# Editing a minibinder against a DUF2147 domain-containing protein

The target is a DUF2147 domain-containing protein from Gammaproteobacteria.

Target sequence: MPKKLLLLSLLSWITSDFALAGTYEWTSAYTQGVEEHLVDDGNGNELNISCPDYDAGPVTAYAGIRGKQYSSDKGDGFDVIVDGTTYSNPFFTDCHACGANFPGFWAALRKANNLQISAEGKTVKLPTKNLKKVLLPYSDKQNICRSAW

Starting binder sequence: GPPKKIVTLSKDKDGNKSAEISTNDESLKNIELDEEKIFEKAYESMKKLYDLLKKILEKQGVKYNIKIIMQVKEDGSMKIILIIIPEN

Folding the sequences together gives this model.
């Protein structure tokens, strides 16, 4: 069995346990050099922030919006609305302006009281419970969620 | 299903610690983990905890894939779920 298929099997198994841990509150996970921060509401709405370790790449994210998945690095991605401010596909950081704006977005996200995600004309609200504890300040030495620039 | 060991460690808001351990494979019952050291490293970072666990498990003679799940609550309580699966 190829290692990639084994990893997918592990993720499926872990995702089952993780759904209970992540429902309605922000949760972190770490395996094989990837740190994740995620939340879901049990209704097909979710945000997963994936942060490669060891300088293996920039942050990426995927969102679930009413059960449909959107990736920050595919197509138009998804927008994030933090306390009424809209950030256009902010987890895509692989351009100079995109990367330069990411620390400011991250700072806003950490402090969110009202968090929404949007794609294809759909907007949903996400829980923010434990968010400030789970996301470290961008400049924190332990934070590995970095822009490409 | 595939062999695995799940260790759930909790620290409540008053600092009281507890552990729950389950496994579906007899060979995984003898894996020994130091709860105090796990909480100590989790406070530092998930990466440092992962590296510690890799070292401990490698010394026990079998390679393992490890996933750490952590919930840190506003009231100061913490929950850590360790999922340990032998690597083939």
């Amino acid at each position: 069995m190829p290692k990639k298929l084994l990893l997918l099997s592990l993720l499926s198994w872990i995702t089952s346990d993780f759904a209970l841990a992540g429902t309605y509150e922000w949760t972190s996970a770490y395996t094989q050099g990837v740190e994740e921060h995620l939340v879901d509401d049990g209704n097909g709405n979710e945000l997963n922030i994936s942060c490669p370790d060891y300088d293996a790449g920039p942050v990426t994210a995927y969102a679930g919006i009413r059960g449909k998945q959107y990736s920050s690095d595919k197509g138009d991605g998804f927008d994030v609305i933090v306390d009424g401010t809209t950030y256009s596909n902010p987890f895509f950081t692989d351009c100079h302006a995109c990367g330069a704006n990411f620390p400011g977005f991250w700072a806003a996200l950490r402090k969110a009281n009202n968090l929404q995600i949007s794609a294809e004309g759909k907007t949903v609200k996400l829980p923010t419970k434990n968010l400030k504890k789970v996301l470290l300040p961008y400049s924190d030495k332990q934070n590995i969620c970095r822009s490409a620039w | 299903g595939p062999p695995k060991k799940i260790v759930t460690l909790s620290k409540d808001k008053d600092g009281n610690k507890s552990a729950e351990i389950s496994t579906n494979d007899e060979s995984l019952k003898n894996i020994e983990l130091d709860e105090e050291k796990i909480f100590e490293k989790a406070y530092e970072s998930m990466k440092k905890l992962y590296d510690l666990l890799k070292k401990i498990l490698e010394k026990q003679g079998v390679k393992y894939n490890i996933k750490i799940i952590m919930q840190v609550k506003e009231d100061g309580s913490m929950k850590i779920i360790l999922i340990i699966i032998p690597e083939n």

Every structure and outcome here comes from computed predictions, not from measurements.

## The binder's third strand and its neighbours

Problem: The first candidate edits the starting design, its parent, with Ile69→Asn. This isoleucine in the third strand lightly brushes target Ala21, Thr27, Ser28 and Ala29. Does the candidate retain less predicted affinity than the parent?

Solution: Yes, it retains less, and the parent stays. The candidate cannot be placed reliably on the target, so its contacts are unknown. Asparagine is more polar than isoleucine and less suited to a strand, and either property may matter.

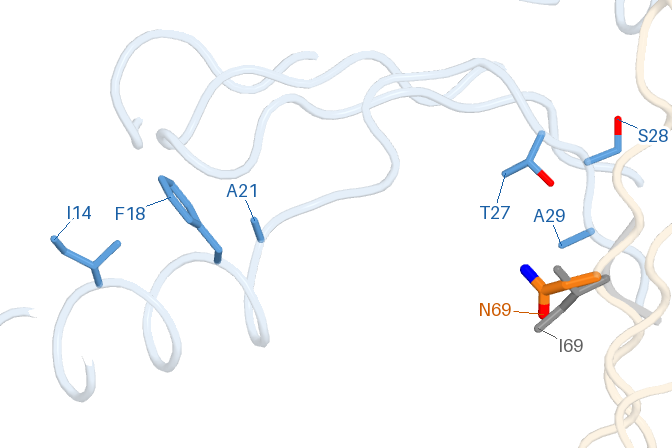
Ile69→Asn near target Ala21, Thr27, Ser28 and Ala29, with the old side chain gray, the new one orange and target residues blue. The close-ups each come from a single predicted structure, whose polar contacts are dashed; the discussion ignores those that don't recur across predictions.

Problem: Farther along the strand, binder Val72 rests against Lys133 in a target helix. Does Val72→Pro reduce predicted binding?

Solution: No, it increases it, and this candidate becomes the parent. Pro72 meets both Lys133 and Val134 of the target. Elsewhere, the backbone of binder Glu44 gains a hydrogen bond to target Gln142, while binder Lys73 loses its packing against target Glu25. The proline ring may fit the helix better while stiffening the local backbone.

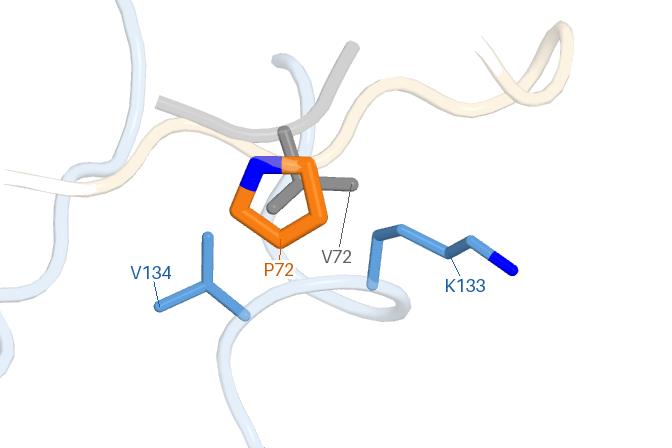
Val72→Pro beside target Lys133 and Val134.

Problem: The adjacent binder residue, Lys73, forms a salt bridge with target Glu25. Is it correct to say that Lys73→Gln outperforms the parent in modelled binding?

Solution: Incorrect; it underperforms and is dropped. Gln73 only grazes target Lys133, and the salt bridge disappears along with the bond from binder Glu44 to target Gln142. These losses may contribute, though the cost could also be particular to glutamine in this parent.

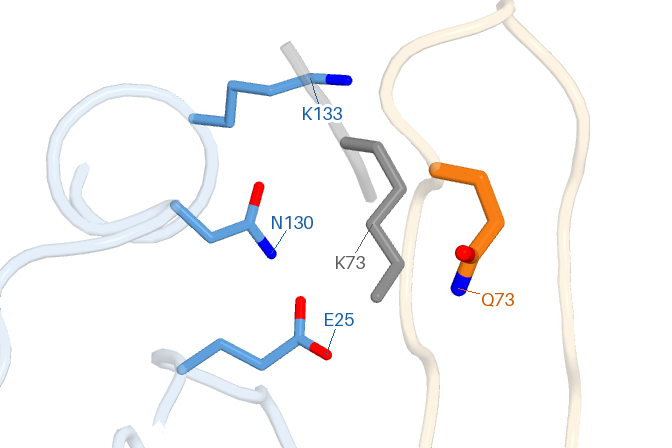
Lys73→Gln with target Glu25, Asn130 and Lys133.

Problem: Gly76, in the binder's fourth strand, has no consistent contact with the target. Which better describes the Gly76→Asp candidate: a stronger predicted binder than the parent, or a weaker one?

Solution: A stronger one, and the edit is carried forward. Asp76 forms a salt bridge with target Lys133. Binder Glu74 also gains packing against target Asn130 and a hydrogen bond to its backbone, and binder Ile69 reaches target Phe18, though binder Glu44 loses its bond to target Gln142. The new charge pair plausibly secures this end of the interface.

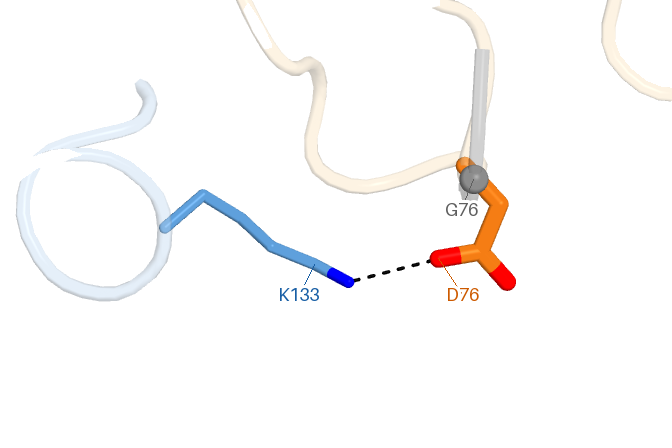
Gly76→Asp beside target Lys133.

## The third helix and the binder's sheet

Problem: Asp51, in the binder's third helix, makes only glancing contact with target Tyr54. If the Asp51→Pro candidate were made, would it be expected to lose grip on the target?

Solution: Yes, its predicted grip loosens greatly, so the parent stays. Pro51 has no lasting target contact. Binder Lys47 gains a salt bridge with target Asp53, while binder Glu74 loses its bond to the backbone of target Asn130. Proline lacks the amide hydrogen that helices rely on, so it probably disturbs this interface helix.

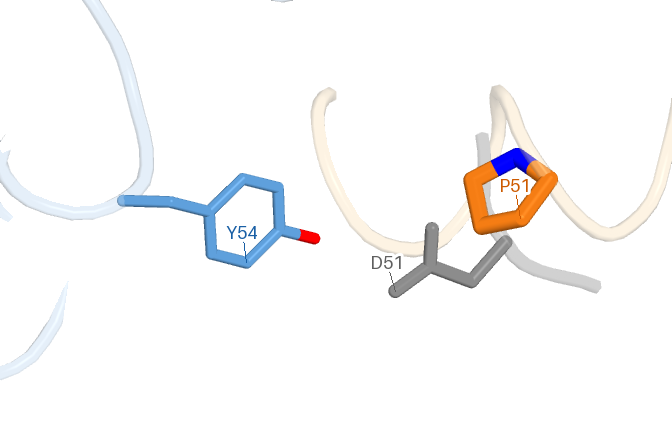
Asp51→Pro near target Tyr54.

Problem: Ile6, in the binder's first strand, has no regular partner on the target. Does the Ile6→Gln candidate retain less predicted affinity than the parent?

Solution: No, it retains about the same, and the edit is not kept. Gln6 skims target Asp17, and binder Glu44 regains its backbone bond to target Gln142. The position seems too peripheral to matter much.

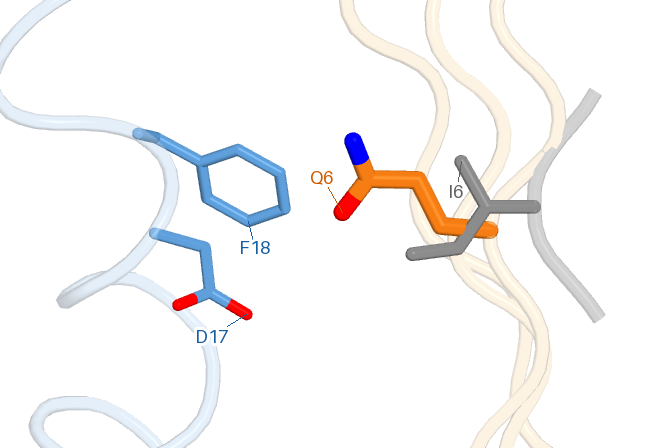
Ile6→Gln near target Asp17 and Phe18.

Problem: In the third strand, binder Lys67 lies against target Ile14 and Thr31. Does Lys67→Phe reduce computed binding?

Solution: No, binding holds, and the parent is unchanged. Phe67 contacts target Leu10 and Thr31. Binder Tyr50 gains packing with target Gln32, and binder Glu44 bonds to target Gln142. The ring may simply replace the nonpolar contact supplied by lysine's long chain.

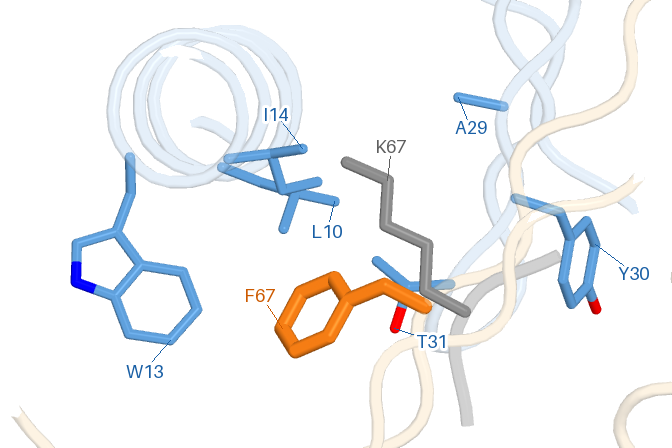
Lys67→Phe among target Leu10, Trp13, Ile14 and Thr31.

Problem: Next door, binder Ile68 shares a backbone hydrogen bond with Tyr30 in a target strand. Is it correct to say that Ile68→Lys outperforms the parent in predicted binding?

Solution: Incorrect; it underperforms by a wide margin and is discarded. No dependable bound arrangement emerges. Lysine could in principle make the same backbone bond, which suggests that the branched, nonpolar isoleucine helps hold the strand in position for pairing.

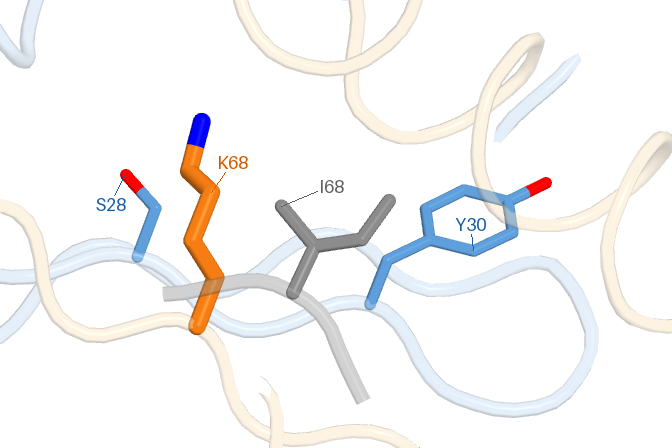
Ile68→Lys beside target Ser28 and Tyr30.

Problem: Met46, in the binder's third helix, nestles against target Ser28, Ala29, Tyr30 and Glu35. Is the Met46→Ile candidate modelled as a stronger binder than the parent, or a weaker one?

Solution: A stronger binder, and it becomes the parent. Ile46 touches the same target residues. Binder Lys47 trades packing against target Tyr30 for a salt bridge with target Asp53, and binder Lys48 meets target Gln142. Binder Asn65 and Ile66 lose hydrogen bonds to target Gln32 and Thr31, respectively. The shorter, less flexible side chain may let the helix settle more favorably.

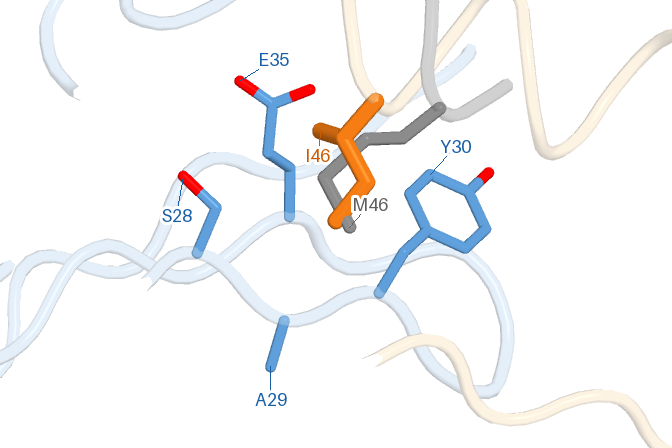
Met46→Ile against target Ser28, Ala29, Tyr30 and Glu35.

## The rim of the interface

Problem: Glu44, in the binder's second helix, just brushes target Leu136 and Gln142. Would a Glu44→Tyr candidate be expected to lose grip on the target?

Solution: No, its predicted grip stays about the same, and Glu44 remains. Tyr44 only grazes target Leu136, so the ring apparently finds little surface to cover.

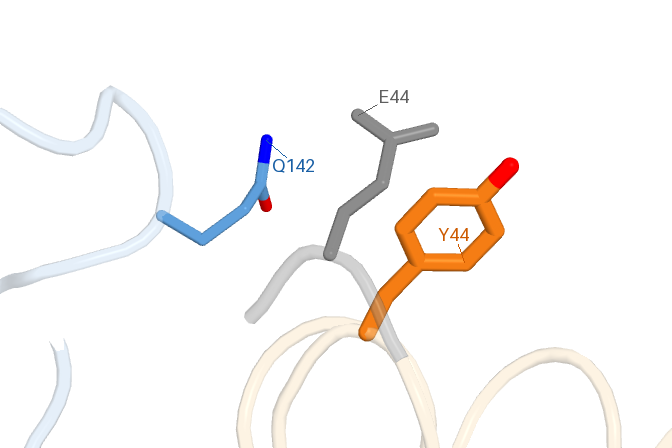
Glu44→Tyr near target Gln142.

Problem: Binder Lys73 still forms its salt bridge with target Glu25. Does the Lys73→Ala candidate retain less computed affinity than the parent?

Solution: No, it retains about as much, and the parent stays. Ala73 gives up the bridge and makes faint contact with target Asn130 and Lys133. The bridge therefore looks dispensable in this parent. The contacts do not explain why glutamine fares worse in the earlier one.

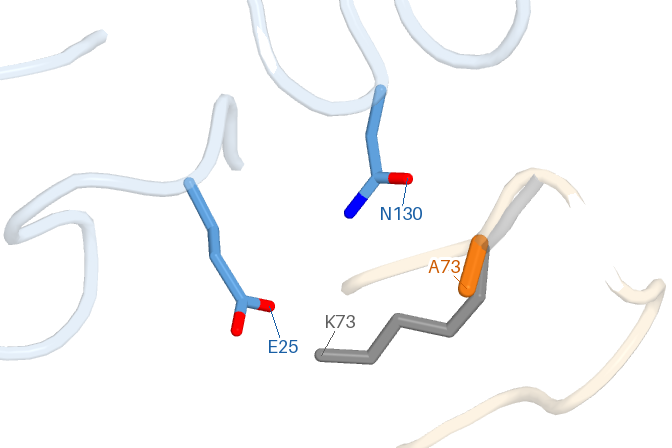
Lys73→Ala with target Glu25 and Asn130.

Problem: Ile81, in the binder's fourth strand, leans on target Leu20. Does Ile81→Lys reduce predicted binding?

Solution: No, binding holds, though the edit is not adopted. Lys81 rests against target Phe18 instead. Its hydrocarbon stretch may supply comparable packing while leaving the charge exposed.

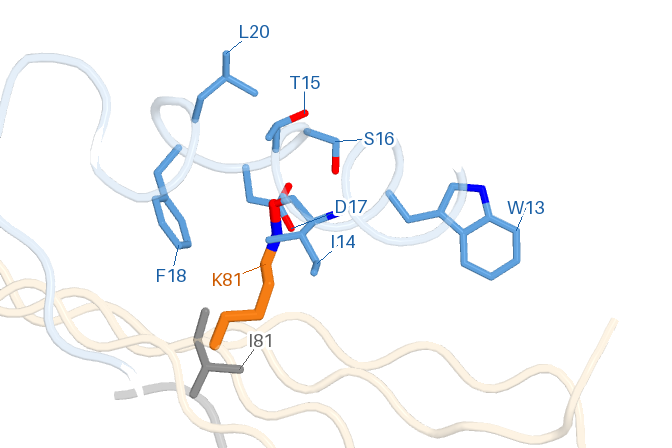
Ile81→Lys near target Asp17, Phe18 and Leu20.

Problem: Lys73→Glu reverses the charge of the binder residue paired with target Glu25. Is it correct to say that this candidate outperforms the parent in modelled binding?

Solution: Incorrect; it underperforms, and Lys73 stays. Glu73 hydrogen-bonds to target Asn130 but sits close to the negative charge of target Glu25, and binder Glu74 loses its packing against target Asn130. Since alanine is tolerated, repulsion is a likelier cause than the missing bridge.

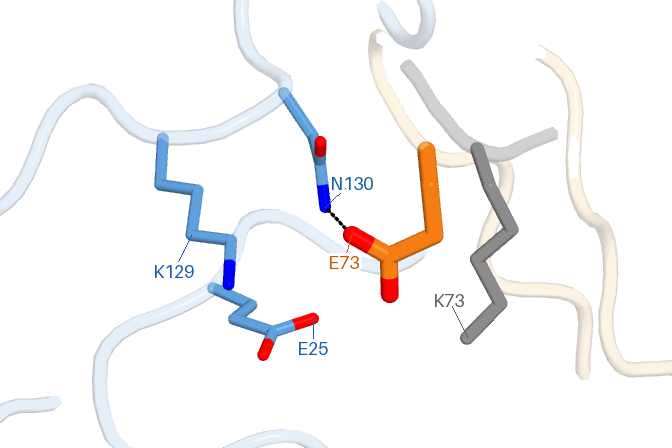
Lys73→Glu with target Glu25, Lys129 and Asn130.

## The paired strands and their flank

Problem: In the third strand, binder Gln71 lies against target Thr27 and hydrogen-bonds to it. Which better describes the Gln71→His candidate: a stronger predicted binder than the parent, or a weaker one?

Solution: A weaker one, so it is set aside. His71 keeps the packing against target Thr27 but loses the hydrogen bond. The rigid ring may fit less well and offer nothing in exchange.

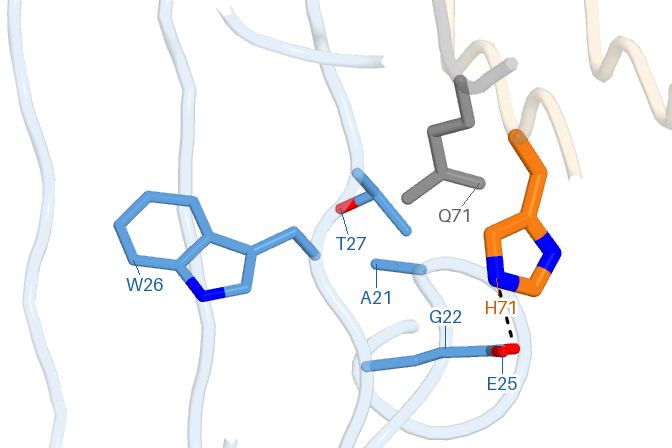
Gln71→His beside target Glu25, Trp26 and Thr27.

Problem: Gln71→Ile puts a nonpolar side chain in place of the same binder glutamine, the partner of target Thr27. Would this candidate be expected to lose grip?

Solution: No, its modelled grip is about the same, and the parent stays. Ile71 also lacks the hydrogen bond, but it contacts target Ala21 and Glu25 as well as Thr27. This broader packing, which histidine lacks, probably compensates.

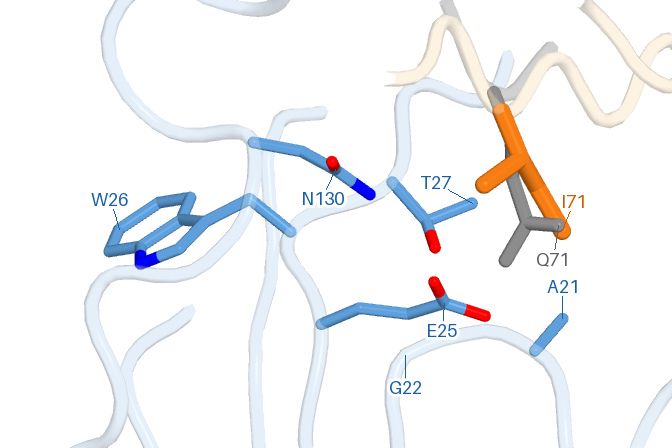
Gln71→Ile beside target Ala21, Glu25 and Thr27.

Problem: Binder Met70, in the same strand, pairs backbone to backbone with target Ser28. Does the Met70→Asp candidate retain less predicted affinity than the parent?

Solution: Yes, far less, and it is rejected. The backbone bond survives, but binder Ser45 and Lys48 lose contact with target Gln142, as does binder Ile46 with target Glu35. Binder Lys47 regains contact with target Tyr30, and binder Tyr50 and Asn65 bond to target Gln32. A short, charged side chain may disrupt nonpolar packing that positions the third helix.

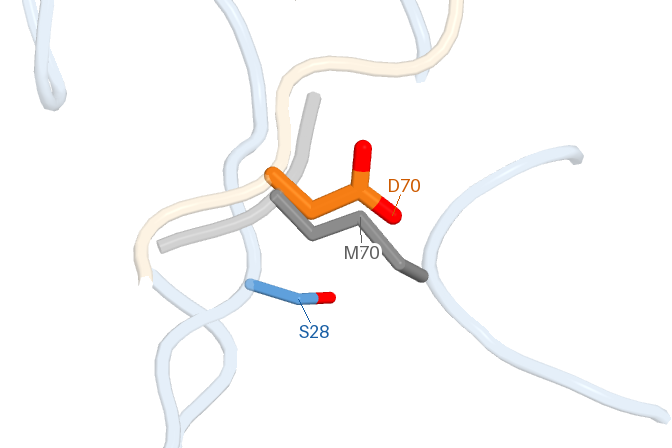
Met70→Asp beside target Ser28.

Problem: Glu44→Arg reverses a charge in the binder's second helix, where the glutamate lightly meets target Leu136 and Gln142. Does the edit reduce computed binding?

Solution: No, binding holds, and the parent stays. Arg44 brushes the same residues, while binder Ile69 and Ile83 gain contact with target Phe18. As with tyrosine, the side chain here seems to matter little.

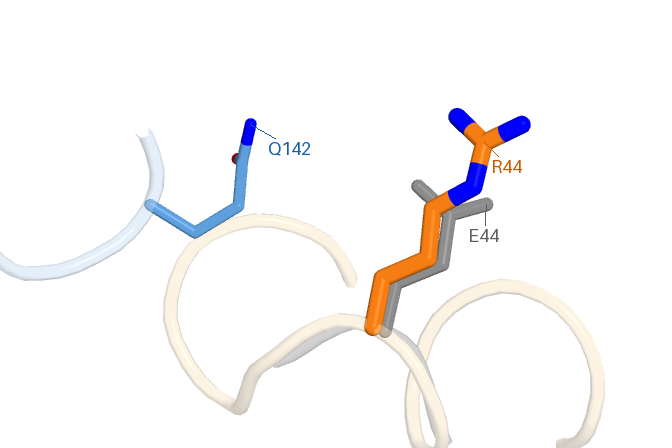
Glu44→Arg near target Gln142.

## The whole interface

The best design carries Val72→Pro, Gly76→Asp and Met46→Ile. It is predicted to bind far better than the start, with a confidently modelled interface.

Final binder sequence: GPPKKIVTLSKDKDGNKSAEISTNDESLKNIELDEEKIFEKAYESIKKLYDLLKKILEKQGVKYNIKIIMQPKEDDSMKIILIIIPEN

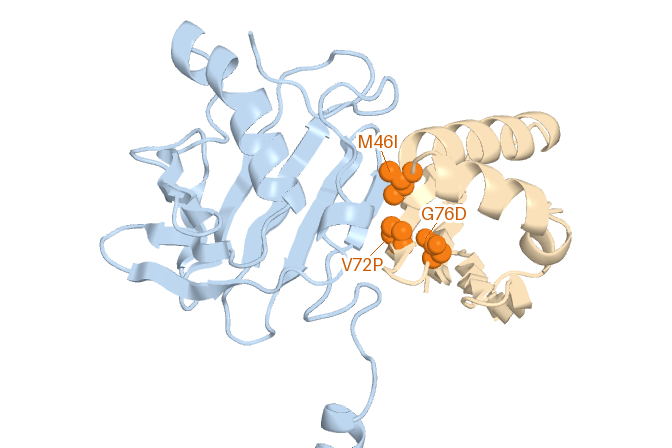
The final complex, with the target pale blue, the binder pale orange and side chains that differ from the start as orange spheres.

The predictions favor a binder strand that pairs with target Tyr30 and Ser28 through the backbones of binder Ile68 and Met70, with nonpolar side chains at binder positions 68 to 70. Binder position 71 suits either a hydrogen-bonding glutamine or a more broadly packing isoleucine against target Thr27.

Around this pairing, they favor a compact hydrophobic isoleucine at binder position 46, proline at 72 against target Lys133 and Val134, and an acidic aspartate at 76 to meet target Lys133. Binder positions 6, 44, 67 and 81 tolerate the edits tried. The predictions argue against asparagine at 69, lysine at 68, aspartate at 70, histidine at 71, glutamine or glutamate at 73, and proline within the third helix at 51.